The target is a bacterial mobilization protein, or possibly one domain of it.

Target sequence: MLGMVSQDDGIGLMSVTETLDSKIKAQEEKLKQLKAQRQAALARERAKEKEQARKDDTRRKILIGSCMLKITEEDEQARAKLIAQMDKYLTDERDRKLFNL

Starting binder sequence: SSSAREFRRFRRALRRLSARALEEDADYDELIAETRQLIRDVAASGISDLDKRFLQGAARLIIRSLEELKRS

Here is the predicted structure of the unmutated complex.
Amino acid sequence: MLGMVSQDDGIGLMSVTETLDSKIKAQEEKLKQLKAQRQAALARERAKEKEQARKDDTRRKILIGSCMLKITEEDEQARAKLIAQMDKYLTDERDRKLFNL
Amino acid sequence: SSSAREFRRFRRALRRLSARALEEDADYDELIAETRQLIRDVAASGISDLDKRFLQGAARLIIRSLEELKRS
């Protein structure tokens, strides 16, 4: 038969509530850590993709330059026209210095 | 025709450097040093000033590209 004789209703209830609040805070901290880990992983993925895109662009520039060297190899007039176009269109001093313009 | 042969020699050397730069195991520091030497050889050559400008410009672009590839 039930024999609940004494009551600390306010204290007992607050103890259960404090335990649940502590557990909720712990889970919130774990979630915060997981979100930070996710953001770091996403940033690493984006950085990797950006780096690969930069390398691909540089490789395309090398291939285009090699193609132009082959196409113009027997045509002095074509080489002269290309340099004249570069002289006309290049405005950045660093770029112009590459061709002694 | 001596100038034409010299120009083609430099052009082939520069195209070989370009092909090596695209290899997966390329040594960028070595390629930069070789391409700088090519620029000096072109400057010392008897080819026309136009062709020197053309080859040295292409070579300097290769060096810029190698430096970009070397970066991480």
């Amino acid at each position: 038969m039930l024999g609940m004789v004494s009551q600390d209703d306010g204290i007992g209830l607050m103890s259960v509530t404090e335990t649940l609040d502590s557990k909720i805070k712990a889970q919130e901290e774990k979630l915060k850590q997981l979100k930070a880990q996710r953001q770091a992983a996403l940033a690493r993925e984006r950085a990797k993709e950006k780096e690969q895109a930069r390398k691909d662009d540089t490789r395309r520039k090398i291939l285009i330059g090699s193609c132009m060297l082959k196409i113009t190899e027997e045509d002095e007039q074509a080489r002269a026209k290309l340099i004249a176009q570069m002289d006309k269109y290049l405005t950045d001093e660093r770029d112009r210095k590459l061709f002694n313009l | 025709s001596s100038s034409a042969r010299e120009f083609r020699r430099f052009r082939r050397a520069l195209r070989r450097l370009s092909a090596r730069a695209l290899e997966e195991d390329a040594d960028y520091d070595e390629l930069i040093a070789e391409t700088r030497q090519l620029i000096r050889d072109v400057a010392a050559s008897g080819i026309s000033d136009l062709d020197k400008r053309f080859l040295q410009g292409a070579a300097r672009l290769i060096i810029r590209s190698l430096e970009e590839l070397k970066r991480s």

All structures and binding outcomes here come from prediction, and none has been measured.

The mutation A58M, in the binder's third helix, is predicted to be very helpful. Ala58 only grazes the target's Leu69 and Phe99, whereas methionine rests against target Gly65 and Leu69. Glycine has no side chain and leaves room on a helix surface, which a long, flexible, nonpolar residue probably fills. Binder Glu68 also gains a salt bridge to target Lys61. This mutant becomes the baseline.

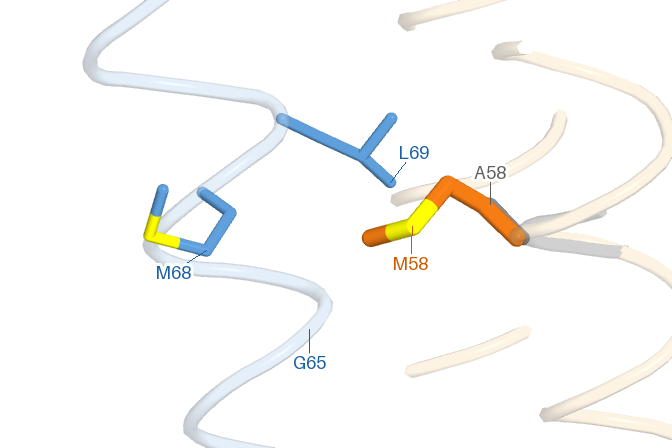
A58M beside target Gly65, Met68 and Leu69, with the old side chain in gray, the new one in orange and target residues in blue. The close-ups each come from a single predicted structure, whose polar contacts are dashed; a bond that most other predictions lack is treated as absent in the text.

Together, F7P and L22A in the first helix are predicted to be harmful. Proline gives up the contact between Phe7 and target Arg79. Leu22 lies against target Arg59, Ile62 and Leu63, but alanine reaches only Leu63. Binder Arg11 also shifts, losing its salt bridge to target Glu73 and approaching the like-charged Arg79. Either the lost packing or proline's tendency to disturb a helix could be responsible. The baseline stays.

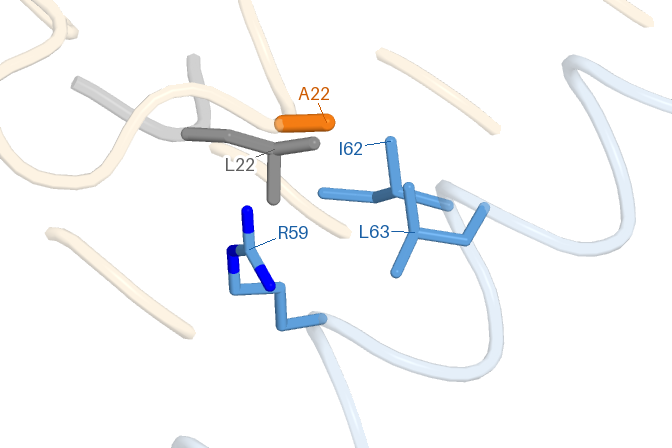
L22A with target Arg59, Ile62 and Leu63.

Combining R15M in the first helix with S65N in the third is predicted to be helpful. Met15 gives up the arginine's hydrogen bonds to target Ser66 but still lies along Leu69 and Lys70, perhaps benefiting from having no positive charge beside that lysine. Asn65 keeps the serine's contact with target Ile62 and adds Thr58. Binder Glu68 trades its polar links to target Thr58 and Lys61 for packing against Thr58. Neither mutation can be credited alone, and both join Met58 in the baseline.

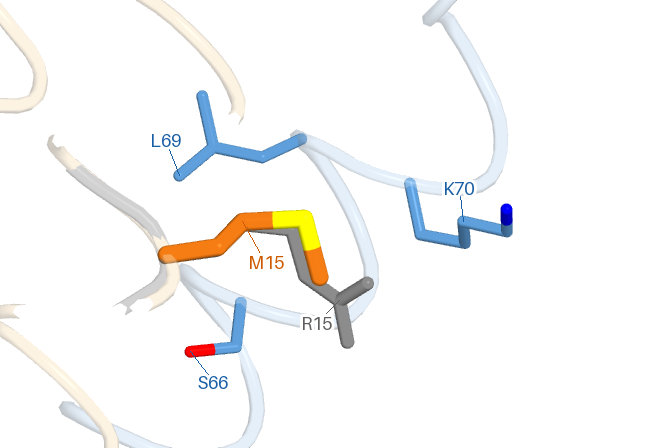
R15M with target Ser66, Leu69 and Lys70.

The pair S2A and E68D is predicted to be harmless, with no gain over the baseline. Binder position 2 makes no lasting target contact with either side chain. Near the end of the third helix, Asp68 preserves the glutamate's salt bridge and backbone hydrogen bond to target Arg54. It packs less but forms a hydrogen bond to Thr58, so the shorter acid appears adequate. Neither mutation is kept.

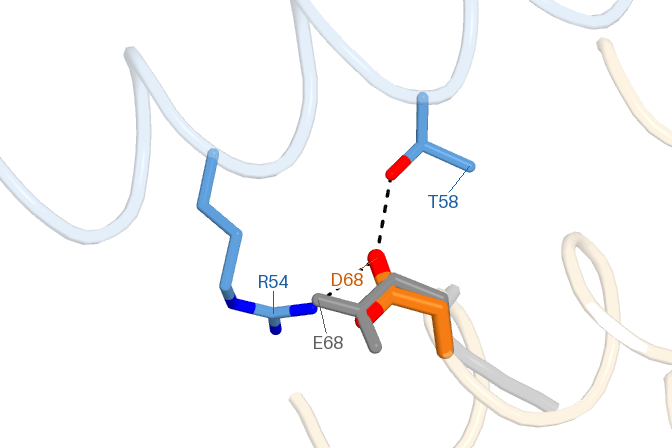
E68D with target Arg54 and Thr58.

F7Y is predicted to be neutral. In the baseline, binder Phe7 touches target Glu73 and Arg79, while tyrosine retains only Arg79. Its added hydroxyl finds no hydrogen-bond partner on the target, and Phe7 stays.

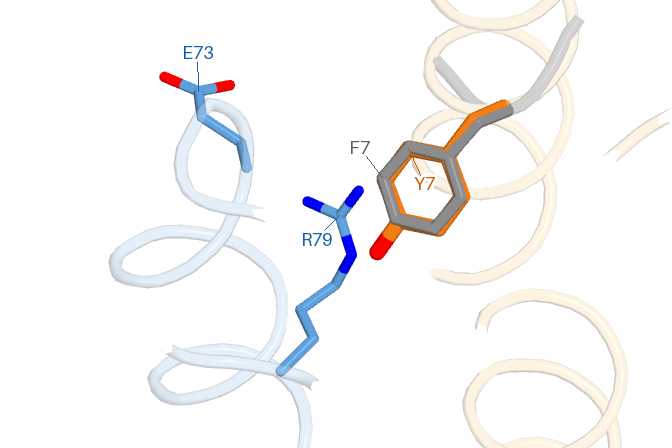
F7Y with target Glu73 and Arg79.

A mutant carrying M15L and L50F is predicted to be harmful. Leu15 adds target Ser66 to the methionine's contacts, and Phe50, early in the third helix, adds Arg79 to the leucine's contacts with Ala80 and Ile83. However, binder Arg53 loses its contact with target Ile83 and its hydrogen bonds to the backbone of Phe99 and Asn100. The bulky ring may displace this neighbor, although a cost from Leu15 cannot be excluded. Both mutations are dropped.

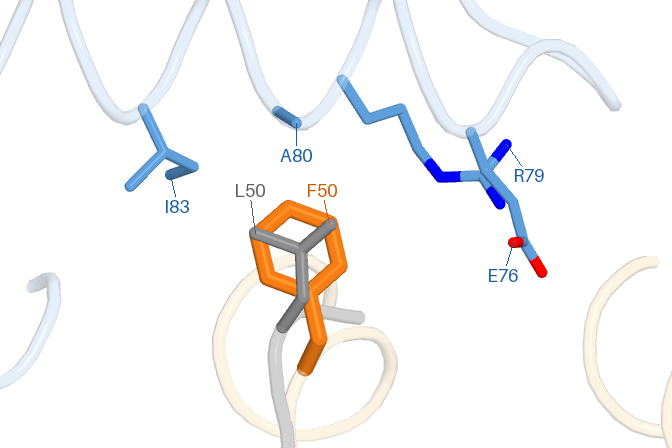
L50F with target Glu76, Arg79, Ala80 and Ile83.

On its own, R53Q in the third helix is predicted to be harmless. Glutamine still touches target Ile83 and hydrogen-bonds to the Phe99 backbone, but lacks the arginine's other contacts with Phe99 and Asn100. Binder Leu61 also slips away from target Leu98 and Phe99. A neutral hydrogen-bond donor seems sufficient at position 53, though without an advantage it is not adopted.

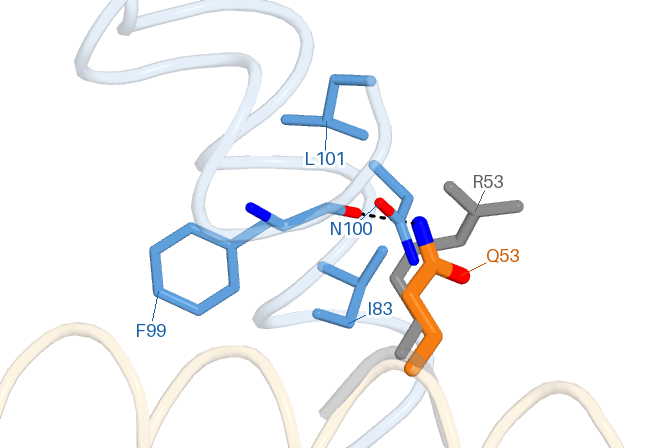
R53Q with target Ile83, Phe99, Asn100 and Leu101.

For F7V, the predicted effect is neutral. The smaller valine loses target Glu73 and only brushes Arg79, which suggests that the aromatic ring contributes little. The earlier harm from F7P with L22A therefore more likely reflects proline itself or the alanine at position 22. The baseline is unchanged.

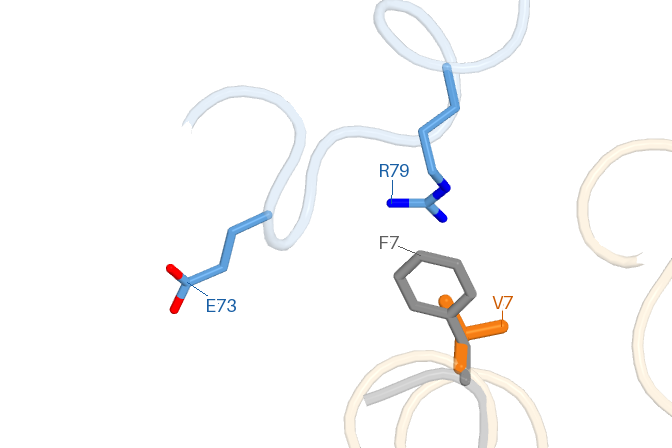
F7V with target Glu73 and Arg79.

Introducing L14S and R60L is predicted to be harmful. In the first helix, Leu14 presses against target Leu69, which the small, polar serine hardly reaches. In the third, Leu60 keeps the arginine's packing against target Leu98 but cannot hydrogen-bond to the Leu98 backbone or to Asn100. Binder Arg64 also loses touch with target Leu98. Either the nonpolar or the polar losses could explain the result, and the mutant is set aside.

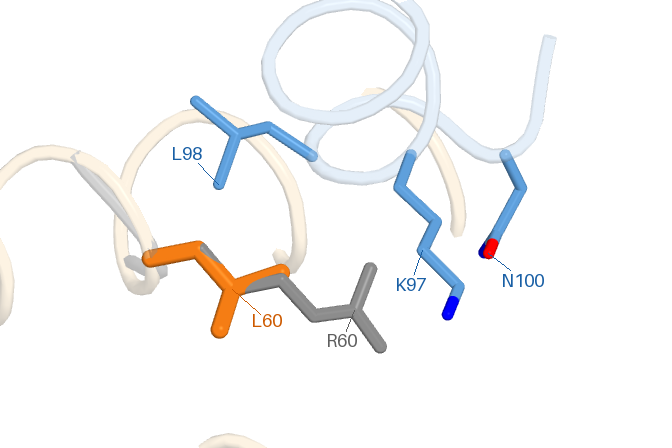
R60L with target Lys97, Leu98 and Asn100.

S18G with L22Q, both in the first helix, is predicted to be harmless. Serine and glycine alike only skim target Ile62 and Ser66. Gln22 loses the leucine's contact with Ile62, but still lies against Arg59 and Leu63 and hydrogen-bonds to the Arg59 backbone. Side-chain reach may matter more here than strictly nonpolar character. The baseline keeps Ser18 and Leu22.

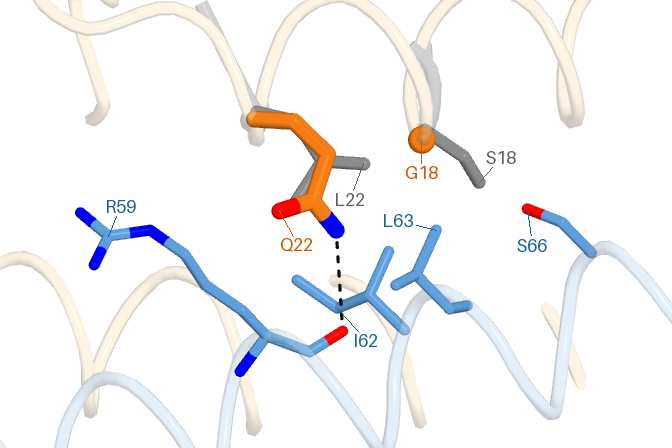
L22Q and S18G with target Arg59, Ile62, Leu63 and Ser66.

At the binder's C-terminus, S72G is predicted to be neutral. Ser72 touches and hydrogen-bonds to target Glu51, while glycine makes only glancing contact with Glu51, Arg54 and Lys55. A bond at a probably mobile chain end seems to be worth little. The mutation is not kept.

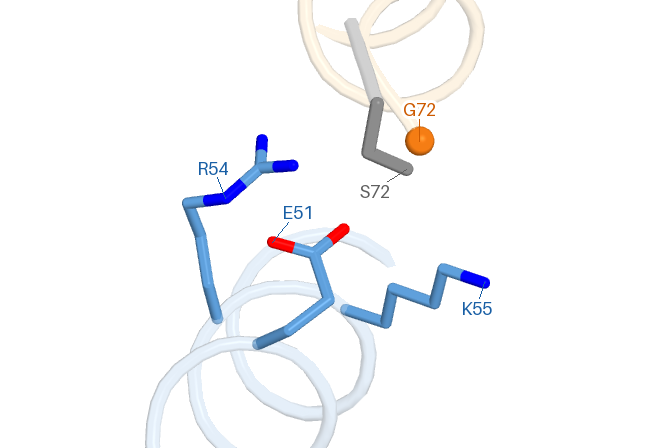
S72G with target Glu51, Arg54 and Lys55.

The prediction for E68L is that it is harmless. Leucine gives up the glutamate's salt bridge and backbone hydrogen bond to target Arg54, and sits only loosely by Arg54 and Thr58. Binder Arg71 also moves away from the like-charged target Arg54. That relief may offset the loss, or the salt bridge may simply be weak. Glu68 remains.

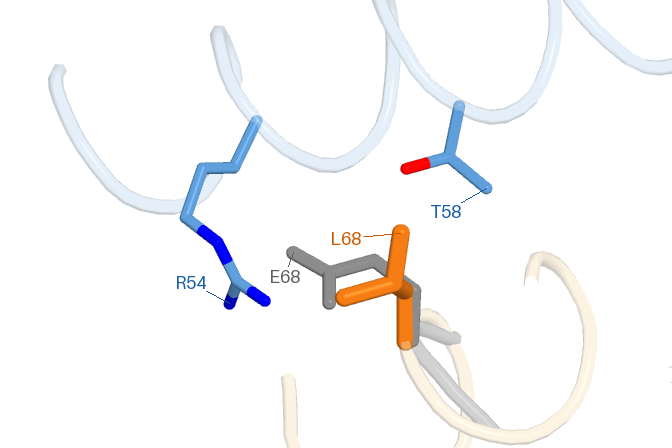
E68L with target Arg54 and Thr58.

Reversing a charge in the binder's tail with R71E is predicted to be neutral. It removes a positive charge near target Arg54, but the glutamate scarcely meets that residue and forms no salt bridge. Binder Glu68 meanwhile swaps packing contacts for polar links to target Thr58 and Lys61. The apparent repulsion probably costs little, and the baseline stands.

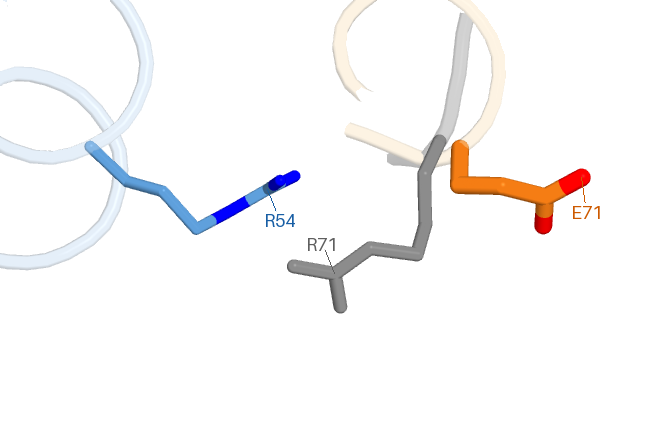
R71E with target Arg54.

The double mutant L22G with F54A is predicted to be very harmful. It yields no reliable model of the complex, so its contacts cannot be described. In the baseline, Leu22 covers target Arg59, Ile62 and Leu63, while Phe54, in the third helix, nestles among target Leu69, Arg79, Leu82 and Ile83. Stripping both side chains probably removes two separate hydrophobic anchors, and glycine may also weaken the first helix. Their shares of the damage are unknown, and neither mutation is retained.

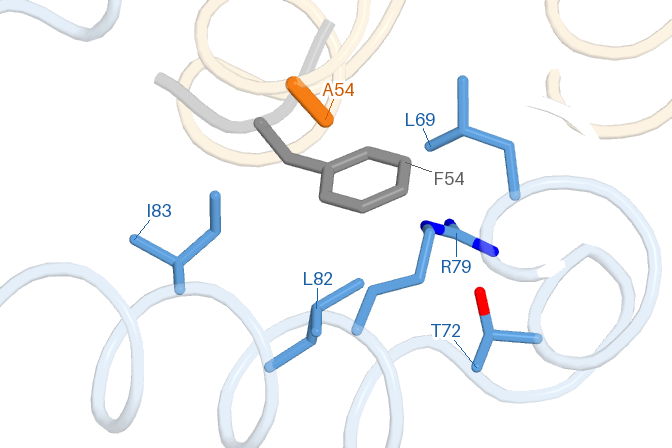
F54A with target Leu69, Thr72, Arg79, Leu82 and Ile83.

E68T is predicted to be harmless. Threonine cannot form the glutamate's salt bridge and has only faint contact with target Arg54 and Thr58. Since aspartate and leucine are also tolerated, binder position 68 appears to need no particular charge. The baseline is retained.

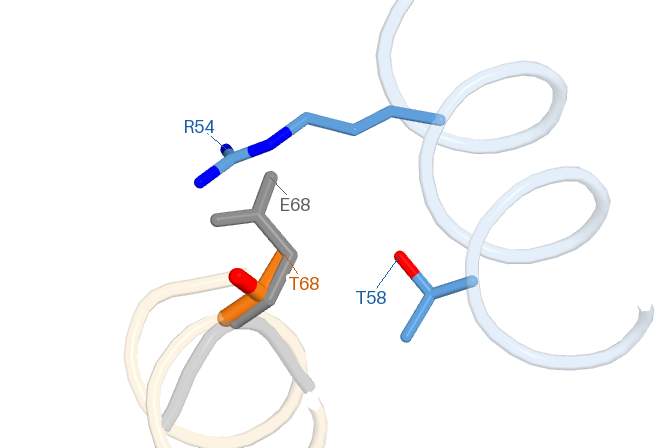
E68T with target Arg54 and Thr58.

In the third helix, Q56E is predicted to be neutral. Glutamate has nearly the same shape as glutamine and preserves the hydrogen bond to target Asn100, which may be all this position needs. Binder Ser72 loses its hydrogen bond to target Glu51 without evident cost. Gln56 stays.

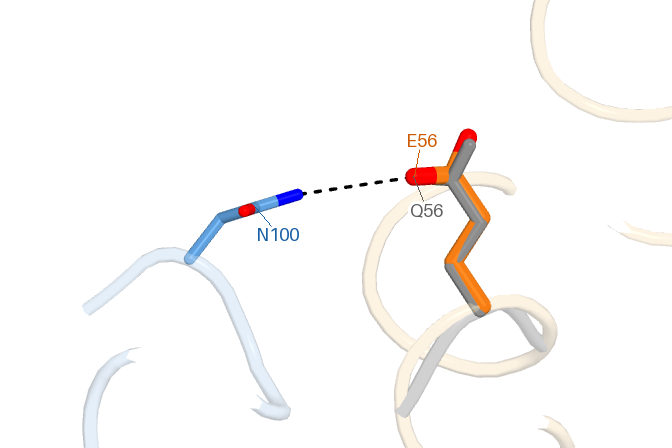
Q56E with target Asn100.

Pairing L50I with R53Q is predicted to be harmless. Isoleucine keeps the leucine's contact with target Ala80 but loses Ile83. Gln53 again gives up Asn100 while touching Ile83 and hydrogen-bonding to the Phe99 backbone. Position 50 seems to accept a different aliphatic shape, but the mutant does not replace the baseline.

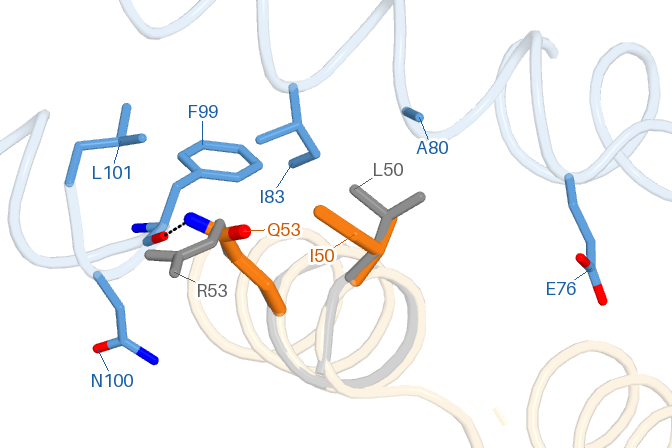
R53Q and L50I with target Glu76, Ala80, Ile83, Phe99, Asn100 and Leu101.

The best design overall carries A58M, R15M and S65N, and is predicted to be far better than the starting binder.

Final binder sequence: SSSAREFRRFRRALMRLSARALEEDADYDELIAETRQLIRDVAASGISDLDKRFLQGMARLIIRNLEELKRS

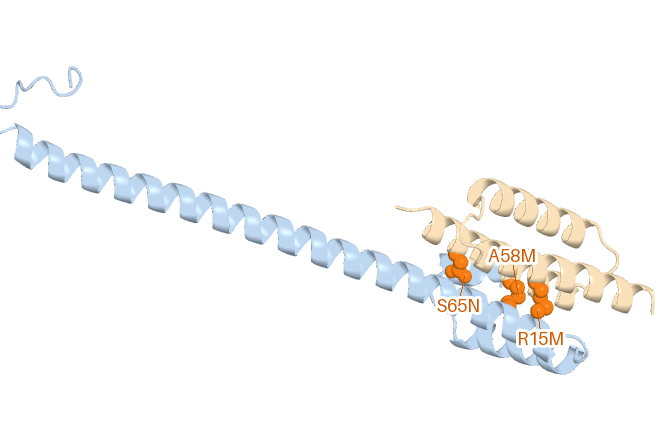
The whole final complex, with the target in pale blue, the binder in pale orange and side chains that differ from the start as orange spheres.

The predictions favor a binder whose first and third helices cover the nonpolar surface around target Leu69. The clearest preference is for a long hydrophobic side chain, methionine, at binder position 58, over target Gly65 and Leu69. Binder Leu14, Met15 and Phe54 converge on the same leucine, with Phe54 extending to target Leu82 and Ile83. Met15 and Asn65 are favored as a pair, and position 22 appears to need the reach of leucine or glutamine toward target Arg59 and Leu63.

Near the target's C-terminus, the models favor keeping hydrogen-bonding side chains at binder positions 53 (arginine or glutamine), 56 (glutamine or glutamate) and 60 (arginine), with an aliphatic residue at 50. Position 7 accepts aromatic residues or valine, and the substitutions tried at 68, 71 and 72 make little difference.

The predictions argue most strongly against shrinking positions 22 and 54 together. They also disfavor Pro7 with Ala22, Leu15 with Phe50, and Ser14 with Leu60, though the evidence in each case applies to the pair.